# Fitting a nanobody to a helical site on a Paraglaciecola orphan protein

A binder for this site has to cover hydrophobic side chains without stranding the charged ones beside them. The target, an orphan protein from Paraglaciecola (possibly just one domain of it), presents helices and short loops where leucine, valine and isoleucine mingle with lysine, aspartate and glutamate. Burying the first group releases ordered water, while burying the second is costly unless a polar partner takes the water's place.

Target sequence: MKLIVGIIAGLVVFNSAANQSTNSAGSLNSTELVKIKKHYEQCVFEKGKLILKKSNLRDAMDFAPLACKKDLLQAKKYFLDRSMKIEVIEQLVDSIEEGIKIDLANELIKTF

Starting nanobody (VHH): EVQLVESGGGLVQAGGSLRLSCVASGININKHAMAWYRQPPGNERDWVATIYKENTFYADSVKGRFTVSRDNAKNTLYLQMNSLEPEDTATYYCWDYYNIIWGQGTLVTVSS

Computed backbone of the complex, before any changes:
């Protein structure tokens, strides 16, 4: 029987320090988030106008957001980097995408 | 122009209740993920609650005590705060995740 003596002194302090910053949704920087959203919006509008010119409105609405998925994922990364809860992040990303789809529709109609 | 205006803050005894309001103009709060944040004196802003579509989410520290809701006819977001504790003392802010704007805040002071 050899065990034993599990000696654990010394490591717990770092775990306690890591838990002191309990910001459940993280600190939001309005300037950085505006830039991320604007980049996604610009990609979607650019792709939507191009697809509309070469095809039709339905294709532009369906495929422009898909073509810009990487930019939408930058918003998801922004929220993840701020330790936000995953289920909240999913709602925020959906809200941004749905809002941009509405704005895309309005933008494409305006360019006629 | 988009504006968020909070009200309903004040001084309340521990164990008491308070309802905050956030009146929005220039947007339809029904379309966007909306949230309450709070900033305790000398600290960073902390997430309190989020509402989007029919879904609500709460920080662990307020679950069971706070309820976020909205009245779409009045374009108003609410935060019902029950069983208030001195740790709930903070300036409470309304936030629109899509337009990326804060209100000016309303101060809640919970005295022991």
């Amino acid at each position: 029987m050899k065990l034993i003596v599990g000696i654990i002194a010394g490591l717990v302090v770092f775990n306690s320090a890591a838990n002191q910053s309990t910001n459940s949704a993280g600190s939001l920087n309005s300037t950085e988030l505006v830039k991320i959203k604007k980049h996604y919006e610009q990609c979607v509008f650019e792709k939507g106008k191009l697809i509309l010119k070469k095809s039709n409105l339905r294709d532009a609405m369906d495929f422009a957001p898909l073509a810009c998925k990487k930019d939408l994922l930058q918003a998801k990364k922004y929220f993840l980097d701020r330790s936000m809860k995953i289920e909240v992040i999913e709602q925020l990303v959906d809200s941004i995408e749905e809002g941009i789809k509405i704005d895309l529709a309005n933008e494409l109609i305006k360019t006629f | 122009e988009v504006q968020l205006v909070e009200s309903g803050g004040g001084l309340v005894q521990a164990g008491g209740s308070l309802r905050l309001s956030c009146v929005a103009s220039g947007i339809n709060i029904n379309k966007h993920a909306m949230a309450w944040y709070r900033q305790p004196p000398g600290n960073e802003r902390d997430w309190v609650a989020t509402i989007y579509k029919e879904n609500t989410f709460y920080a662990d520290s307020v679950k069971g005590r706070f309820t976020v809701s909205r009245d779409n006819a009045k374009n108003t977001l609410y935060l019902q705060m029950n069983s208030l504790e001195p740790e709930d003392t903070a300036t409470y802010y309304c936030w629109d995740y899509y337009n990326i704007i804060w209100g000016q805040g309303t101060l809640v002071t919970v005295s022991s």

Residues are numbered sequentially along each chain, not by an antibody scheme. All structures and outcomes here are model predictions, with no experimental test behind them. Each design is built on, and compared with, the best so far, called the working design.

## The binding loops along the target's helices

The first design, T50W/Y58W/Y98H, scores far below the starting nanobody. In CDR2, the binder's T50 originally grazes target V88 and L92, and its Y58 backbone hydrogen-bonds to target K85. In CDR3, Y98 lies against target K37, I96, G99 and I100, with hydrogen bonds to K37, G99 and D103. The variant has no reliable pose, so added bulk in CDR2 and the smaller ring in CDR3 are both suspects.

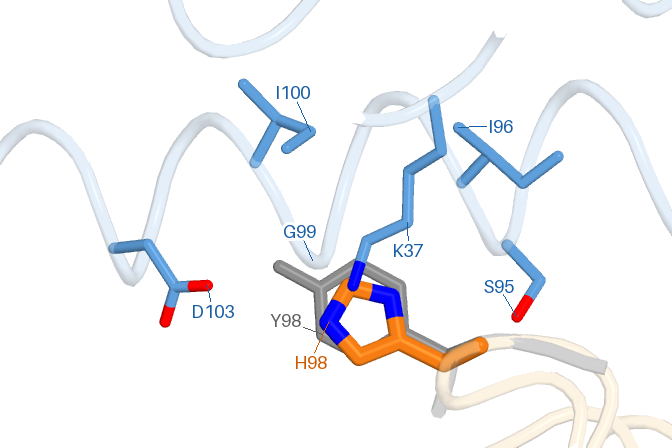
Y98H overlaid on the earlier pose near target K37, G99 and D103, with the old side chain gray, the new one orange and target residues blue. Throughout, dashed lines are the polar contacts of just the one model drawn; the discussion ignores those that don't recur across predictions.

H32F/Y98V is predicted to be very harmful. The binder's H32, in CDR1, only brushes target S95 beforehand, and the variant cannot be placed with confidence. Valine has neither the reach nor the hydroxyl of Y98, which plausibly matters more than that faint CDR1 contact.

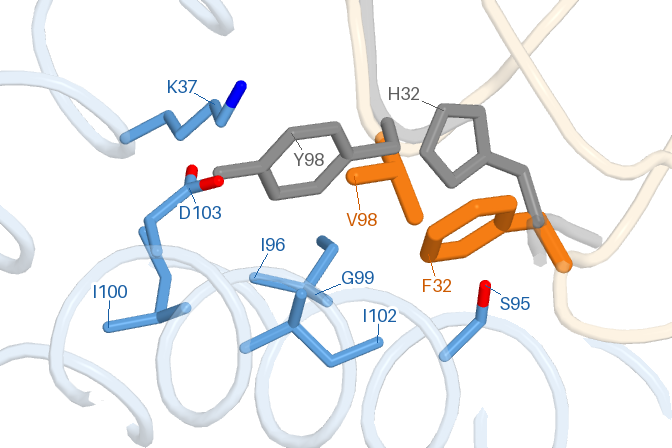
Y98V and H32F near target K37, S95, G99 and D103.

With A33M/Y97I/I100Y, the modelled interaction gets much weaker. The binder's A33, in CDR1, starts with a backbone hydrogen bond to target S95. In CDR3, Y97 rests on target L92, and I100 fits against target S30, L33, V34 and K37. No dependable pose remains; methionine or tyrosine may crowd a close fit, or isoleucine may cover less than the ring it replaces.

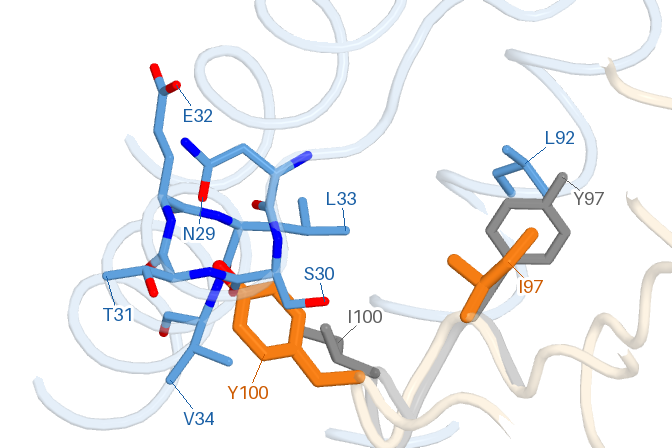
I100Y and Y97I overlaid on the earlier pose, near target L33, V34 and L92.

## The L28 loop and the neighbouring contacts

K31L/W95F scores far above the starting nanobody and becomes the working design. Binder position 31, in CDR1, only skims target S95 as either lysine or leucine, and position 95, in CDR3, sits against target L28 with either ring. The contacts therefore do not explain the gain. A compact phenyl ring may suit the leucine better, or removing a charge from the edge may help.

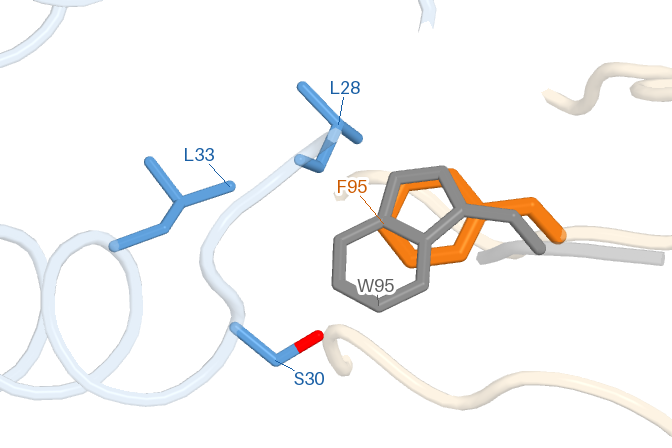
W95F beside target L28, S30 and L33.

F57M/Y98W is predicted to be strongly harmful. The binder's F57, in CDR2, had covered target E87, V88 and Q91, but the nanobody now adopts a different pose. M57 meets target I8 and L11, while W98 touches target E98 and I102 and makes none of the tyrosine's hydrogen bonds. Tryptophan is aromatic too, but its larger ring may be unable to line up with the same polar partners.

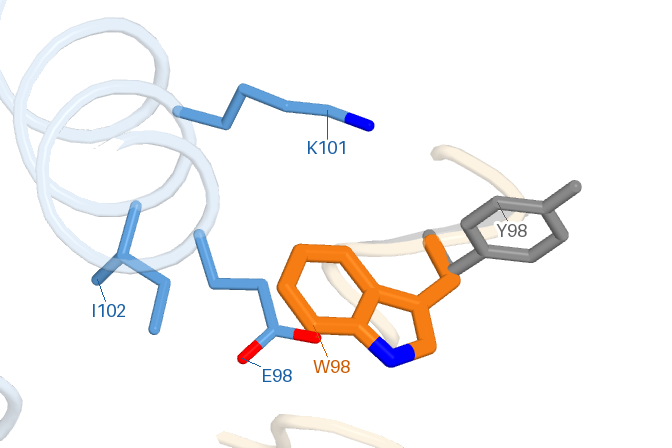
Y98W near target E98, K101 and I102, with the old binder overlaid on the new pose.

The modelled interaction weakens with F95Y/I100V. The binder's Y95 stays against target L28 and adds a hydrogen bond to its backbone. V100, however, reaches only target V34, giving up S30, L33 and K37, and the binder's Y98 loses its backbone bond to K37. The new hydrogen bond apparently does not make up for the lost packing.

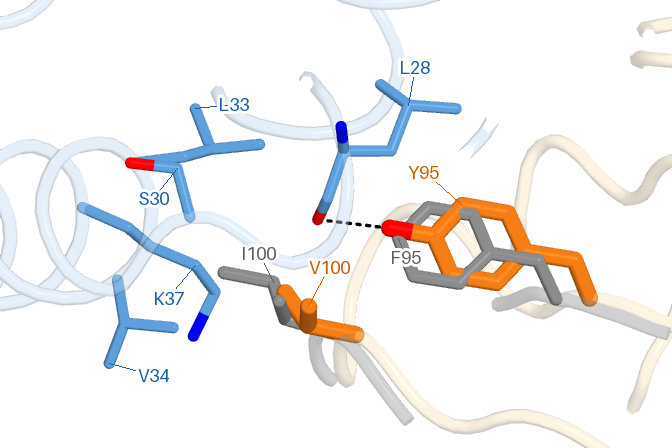
I100V and F95Y near target L28, L33, V34 and K37.

A33G/Y58D scores well below the working design, by a large margin. The binder's G33 keeps the backbone bond to target S95, but D58 loses the one to K85 and scarcely reaches that lysine. Placing an acid near a base does not guarantee a salt bridge. Glycine may also loosen CDR1, and the two effects cannot be separated.

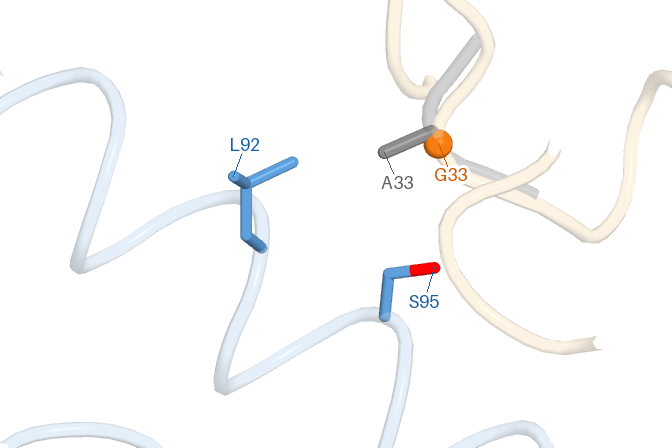
A33G beside target L92 and S95.

## CDR1, CDR2 and CDR3 across the helical face

I29V/H32F, both in CDR1, is predicted to be helpful and joins the working design. Binder position 29 has no lasting target contact either way. F32 exchanges histidine's glancing touch on target S95 for packing against G99, and the binder's Y97 gains contact with target L28. Glycine leaves the helix backbone exposed, a plausible landing place for a flat ring. This also points to Y98V as the likelier problem in the earlier H32F/Y98V design.

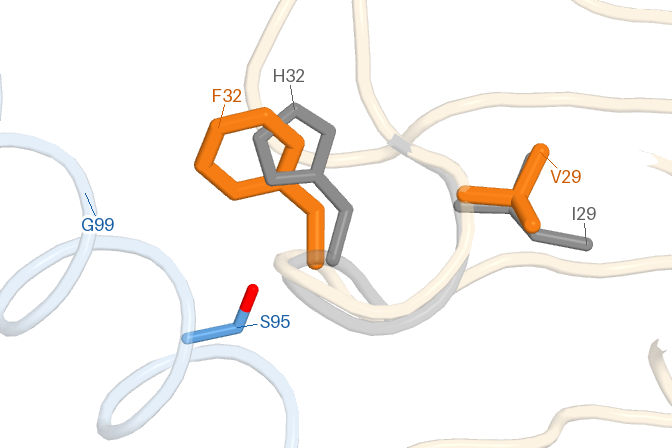
H32F and I29V, with target S95 and G99.

Y52R/N55R/F95W scores below this new working design. In CDR2, the binder's Y52 had lain along target Q91, D94 and S95 and hydrogen-bonded to D94. R52 still touches Q91 and S95 and forms salt bridges with D94 and E98, and the neighbouring K53 also pairs with E98. However, R55 loses asparagine's hydrogen bond and packing with target Q91. The restored W95 touches target L28 and L33, while the binder's Y97 leaves L28. Exposed salt bridges compete with water and may not repay these losses.

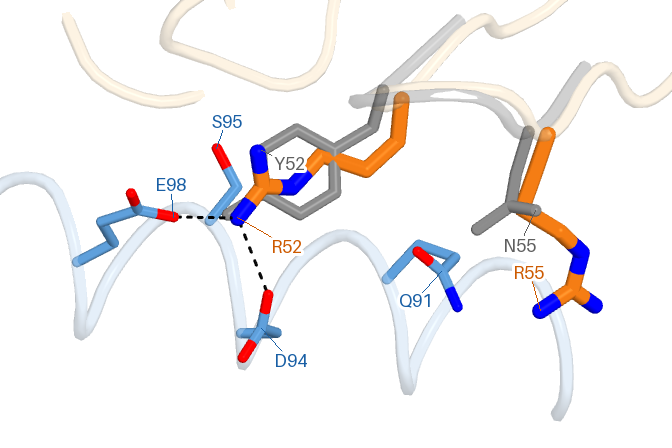
Y52R and N55R near target Q91, D94, S95 and E98.

A33V/Y98R makes the modelled interaction far weaker. The binder's V33 touches target L92 but loses the backbone bond to S95. R98 forms a salt bridge with target D103 in place of tyrosine's broad packing and hydrogen bonds. Elsewhere, binder F32 leaves target G99, although K53 gains target E98 and Y97 gains target F79 and M84. Charge pairing seems a poor substitute for a fitted ring, though valine may share the blame.

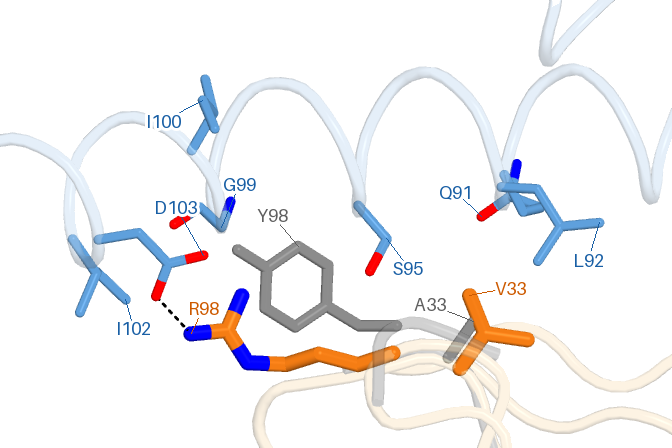
Y98R and A33V near target L92, S95, G99 and D103.

Y98L/I100A falls far below the working design in score and yields no convincing pose. Leucine cannot supply the hydroxyl that the binder's Y98 brings near target D103, and alanine is probably too short to span target S30, L33, V34 and K37. Both mutations are hydrophobic, which suggests that this CDR3 surface needs a particular shape as well.

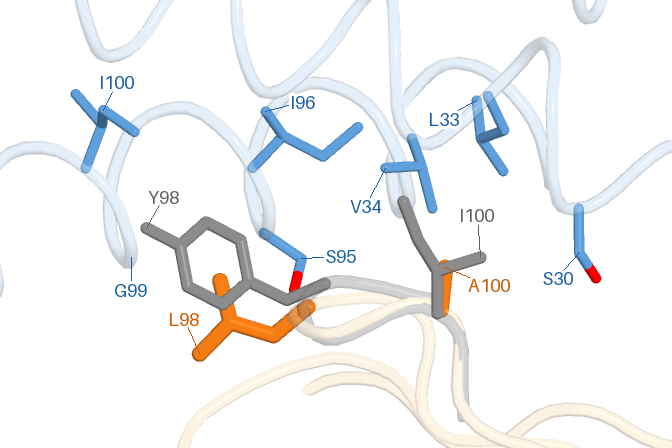
Y98L and I100A overlaid on the earlier pose, near target L33, V34, I96 and G99.

For Y52N/I100Q, the predicted harm is large. The binder's N52 packs against and hydrogen-bonds to target Q91 but no longer reaches D94 or S95. Q100 retains only target L33 and V34, setting a polar amide against hydrocarbon. Binder K53 gains a salt bridge to target E98, while framework W102 loses its hydrogen bond to target S30. Reduced coverage at both mutated positions probably outweighs the new polar contacts.

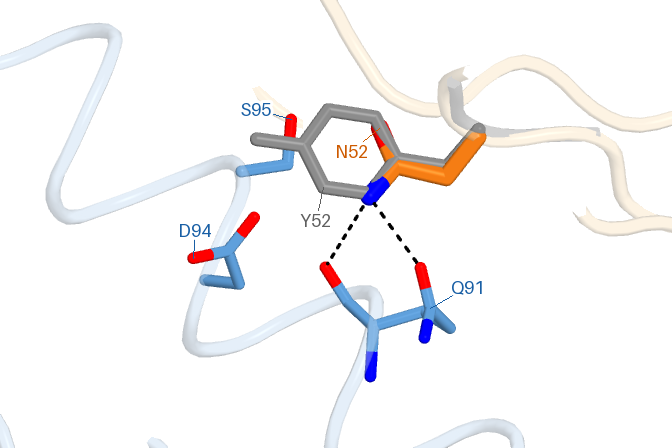
Y52N near target Q91, D94 and S95, with the old binder overlaid on the new pose.

The modelled interaction is also much weaker with F32R/Y52E/Y97P, and its pose is uncertain. The binder gives up rings that covered target G99 (F32), Q91, D94 and S95 (Y52), and L28 and L92 (Y97). Glutamate could be repelled by target D94 and E98, and proline could distort CDR3, so there are several possible causes.

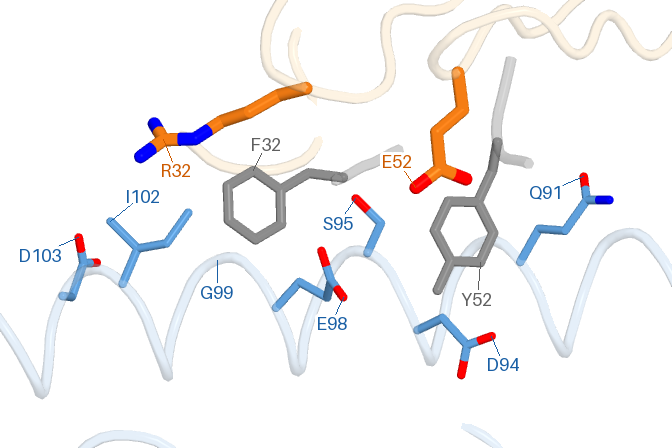
Y52E and F32R near target D94, E98, G99 and D103.

## The CDR2 edge and the CDR3 surface

F57I/N99V/I101V scores above the working design and replaces it. The binder's I57 covers the same target E87, V88 and Q91 as phenylalanine did, so a ring seems unnecessary there. In CDR3, V99 drops asparagine's faint touch on target K37, and position 101 has no persistent contact before or after. Binder N55 even loses its hydrogen bond and packing with target Q91. These contacts leave the improvement unexplained; the branched side chains may favor a better loop shape.

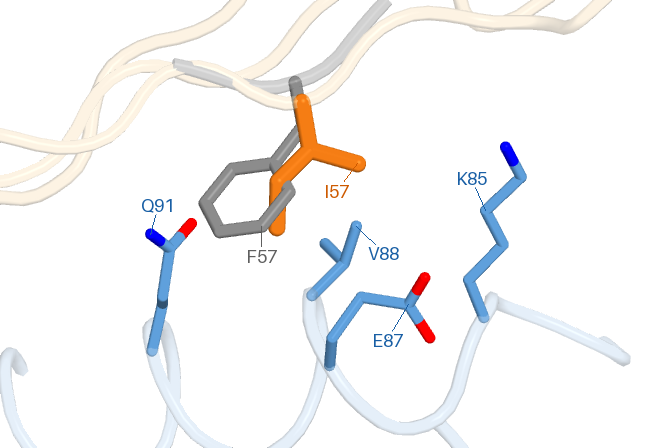
F57I beside target K85, E87, V88 and Q91.

K53H/Y98W is predicted to be highly harmful. The binder's K53, in CDR2, had formed a salt bridge with target D94, which a shorter, mostly neutral histidine is unlikely to maintain. Tryptophan again displaces the tyrosine fitted between target K37 and D103. With no trustworthy pose, the loss cannot be assigned to either mutation.

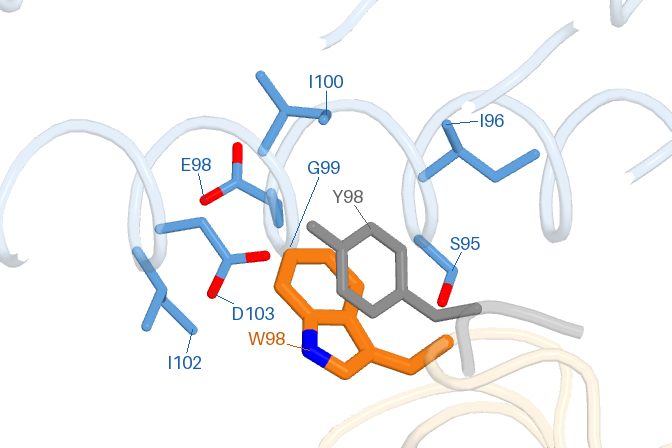
Y98W overlaid on the earlier pose, near target I96, G99, I100 and D103.

F95K/I100K scores far below the working design and has no well-defined pose. The binder's F95 had covered target L28, and its I100 had covered S30, L33, V34 and K37. Lysines here would probably bury charge against hydrophobic side chains, and the one at position 100 could also repel target K37.

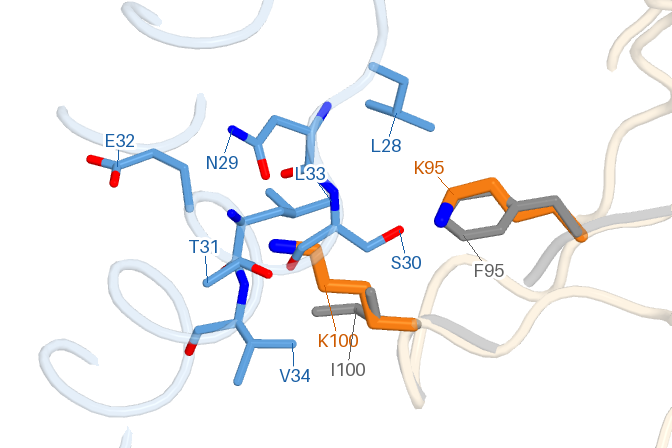
I100K and F95K overlaid on the earlier pose, near target L28, L33 and V34.

## What this target asks of a binder

The best design carries I29V/K31L/H32F/F57I/W95F/N99V/I101V. It scores far above the starting nanobody, and its interface is predicted with confidence.

Final sequence: EVQLVESGGGLVQAGGSLRLSCVASGINVNLFAMAWYRQPPGNERDWVATIYKENTIYADSVKGRFTVSRDNAKNTLYLQMNSLEPEDTATYYCFDYYVIVWGQGTLVTVSS

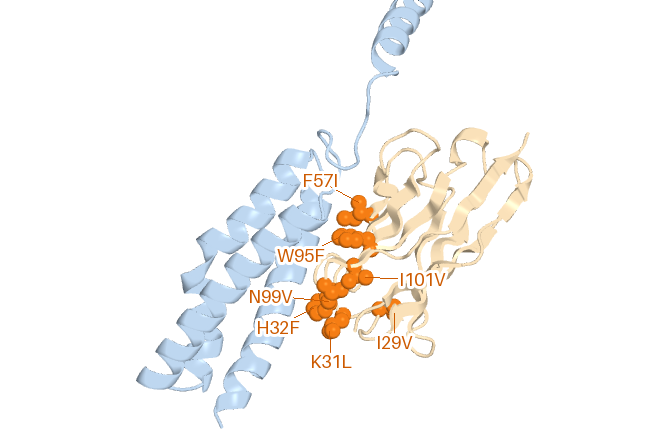
The whole final complex, with the target pale blue, the binder pale orange and the side chains that differ from the start as orange spheres.

The predictions favor keeping the binder's Y98, which combines packing along the helix around target G99 with hydrogen bonding to D103, and its I100, which fills the patch around target L33 and V34. Every design that replaces either scores lower, although always with other mutations present.

Around these, the models favor phenylalanine at binder position 95 against target L28, phenylalanine at 32 over target G99, and tyrosine at 97 against target F79, M84 and L92. In CDR2, they favor Y52 and K53 facing target D94, with a hydrophobic residue such as I57 over V88. Binder A33 and Y58 supply backbone bonds to target S95 and K85, and framework D60 pairs with K85.

The predictions argue against putting polar or charged groups on the hydrophobic patches, resizing closely fitted side chains, and trading broad packing for an extra salt bridge or hydrogen bond.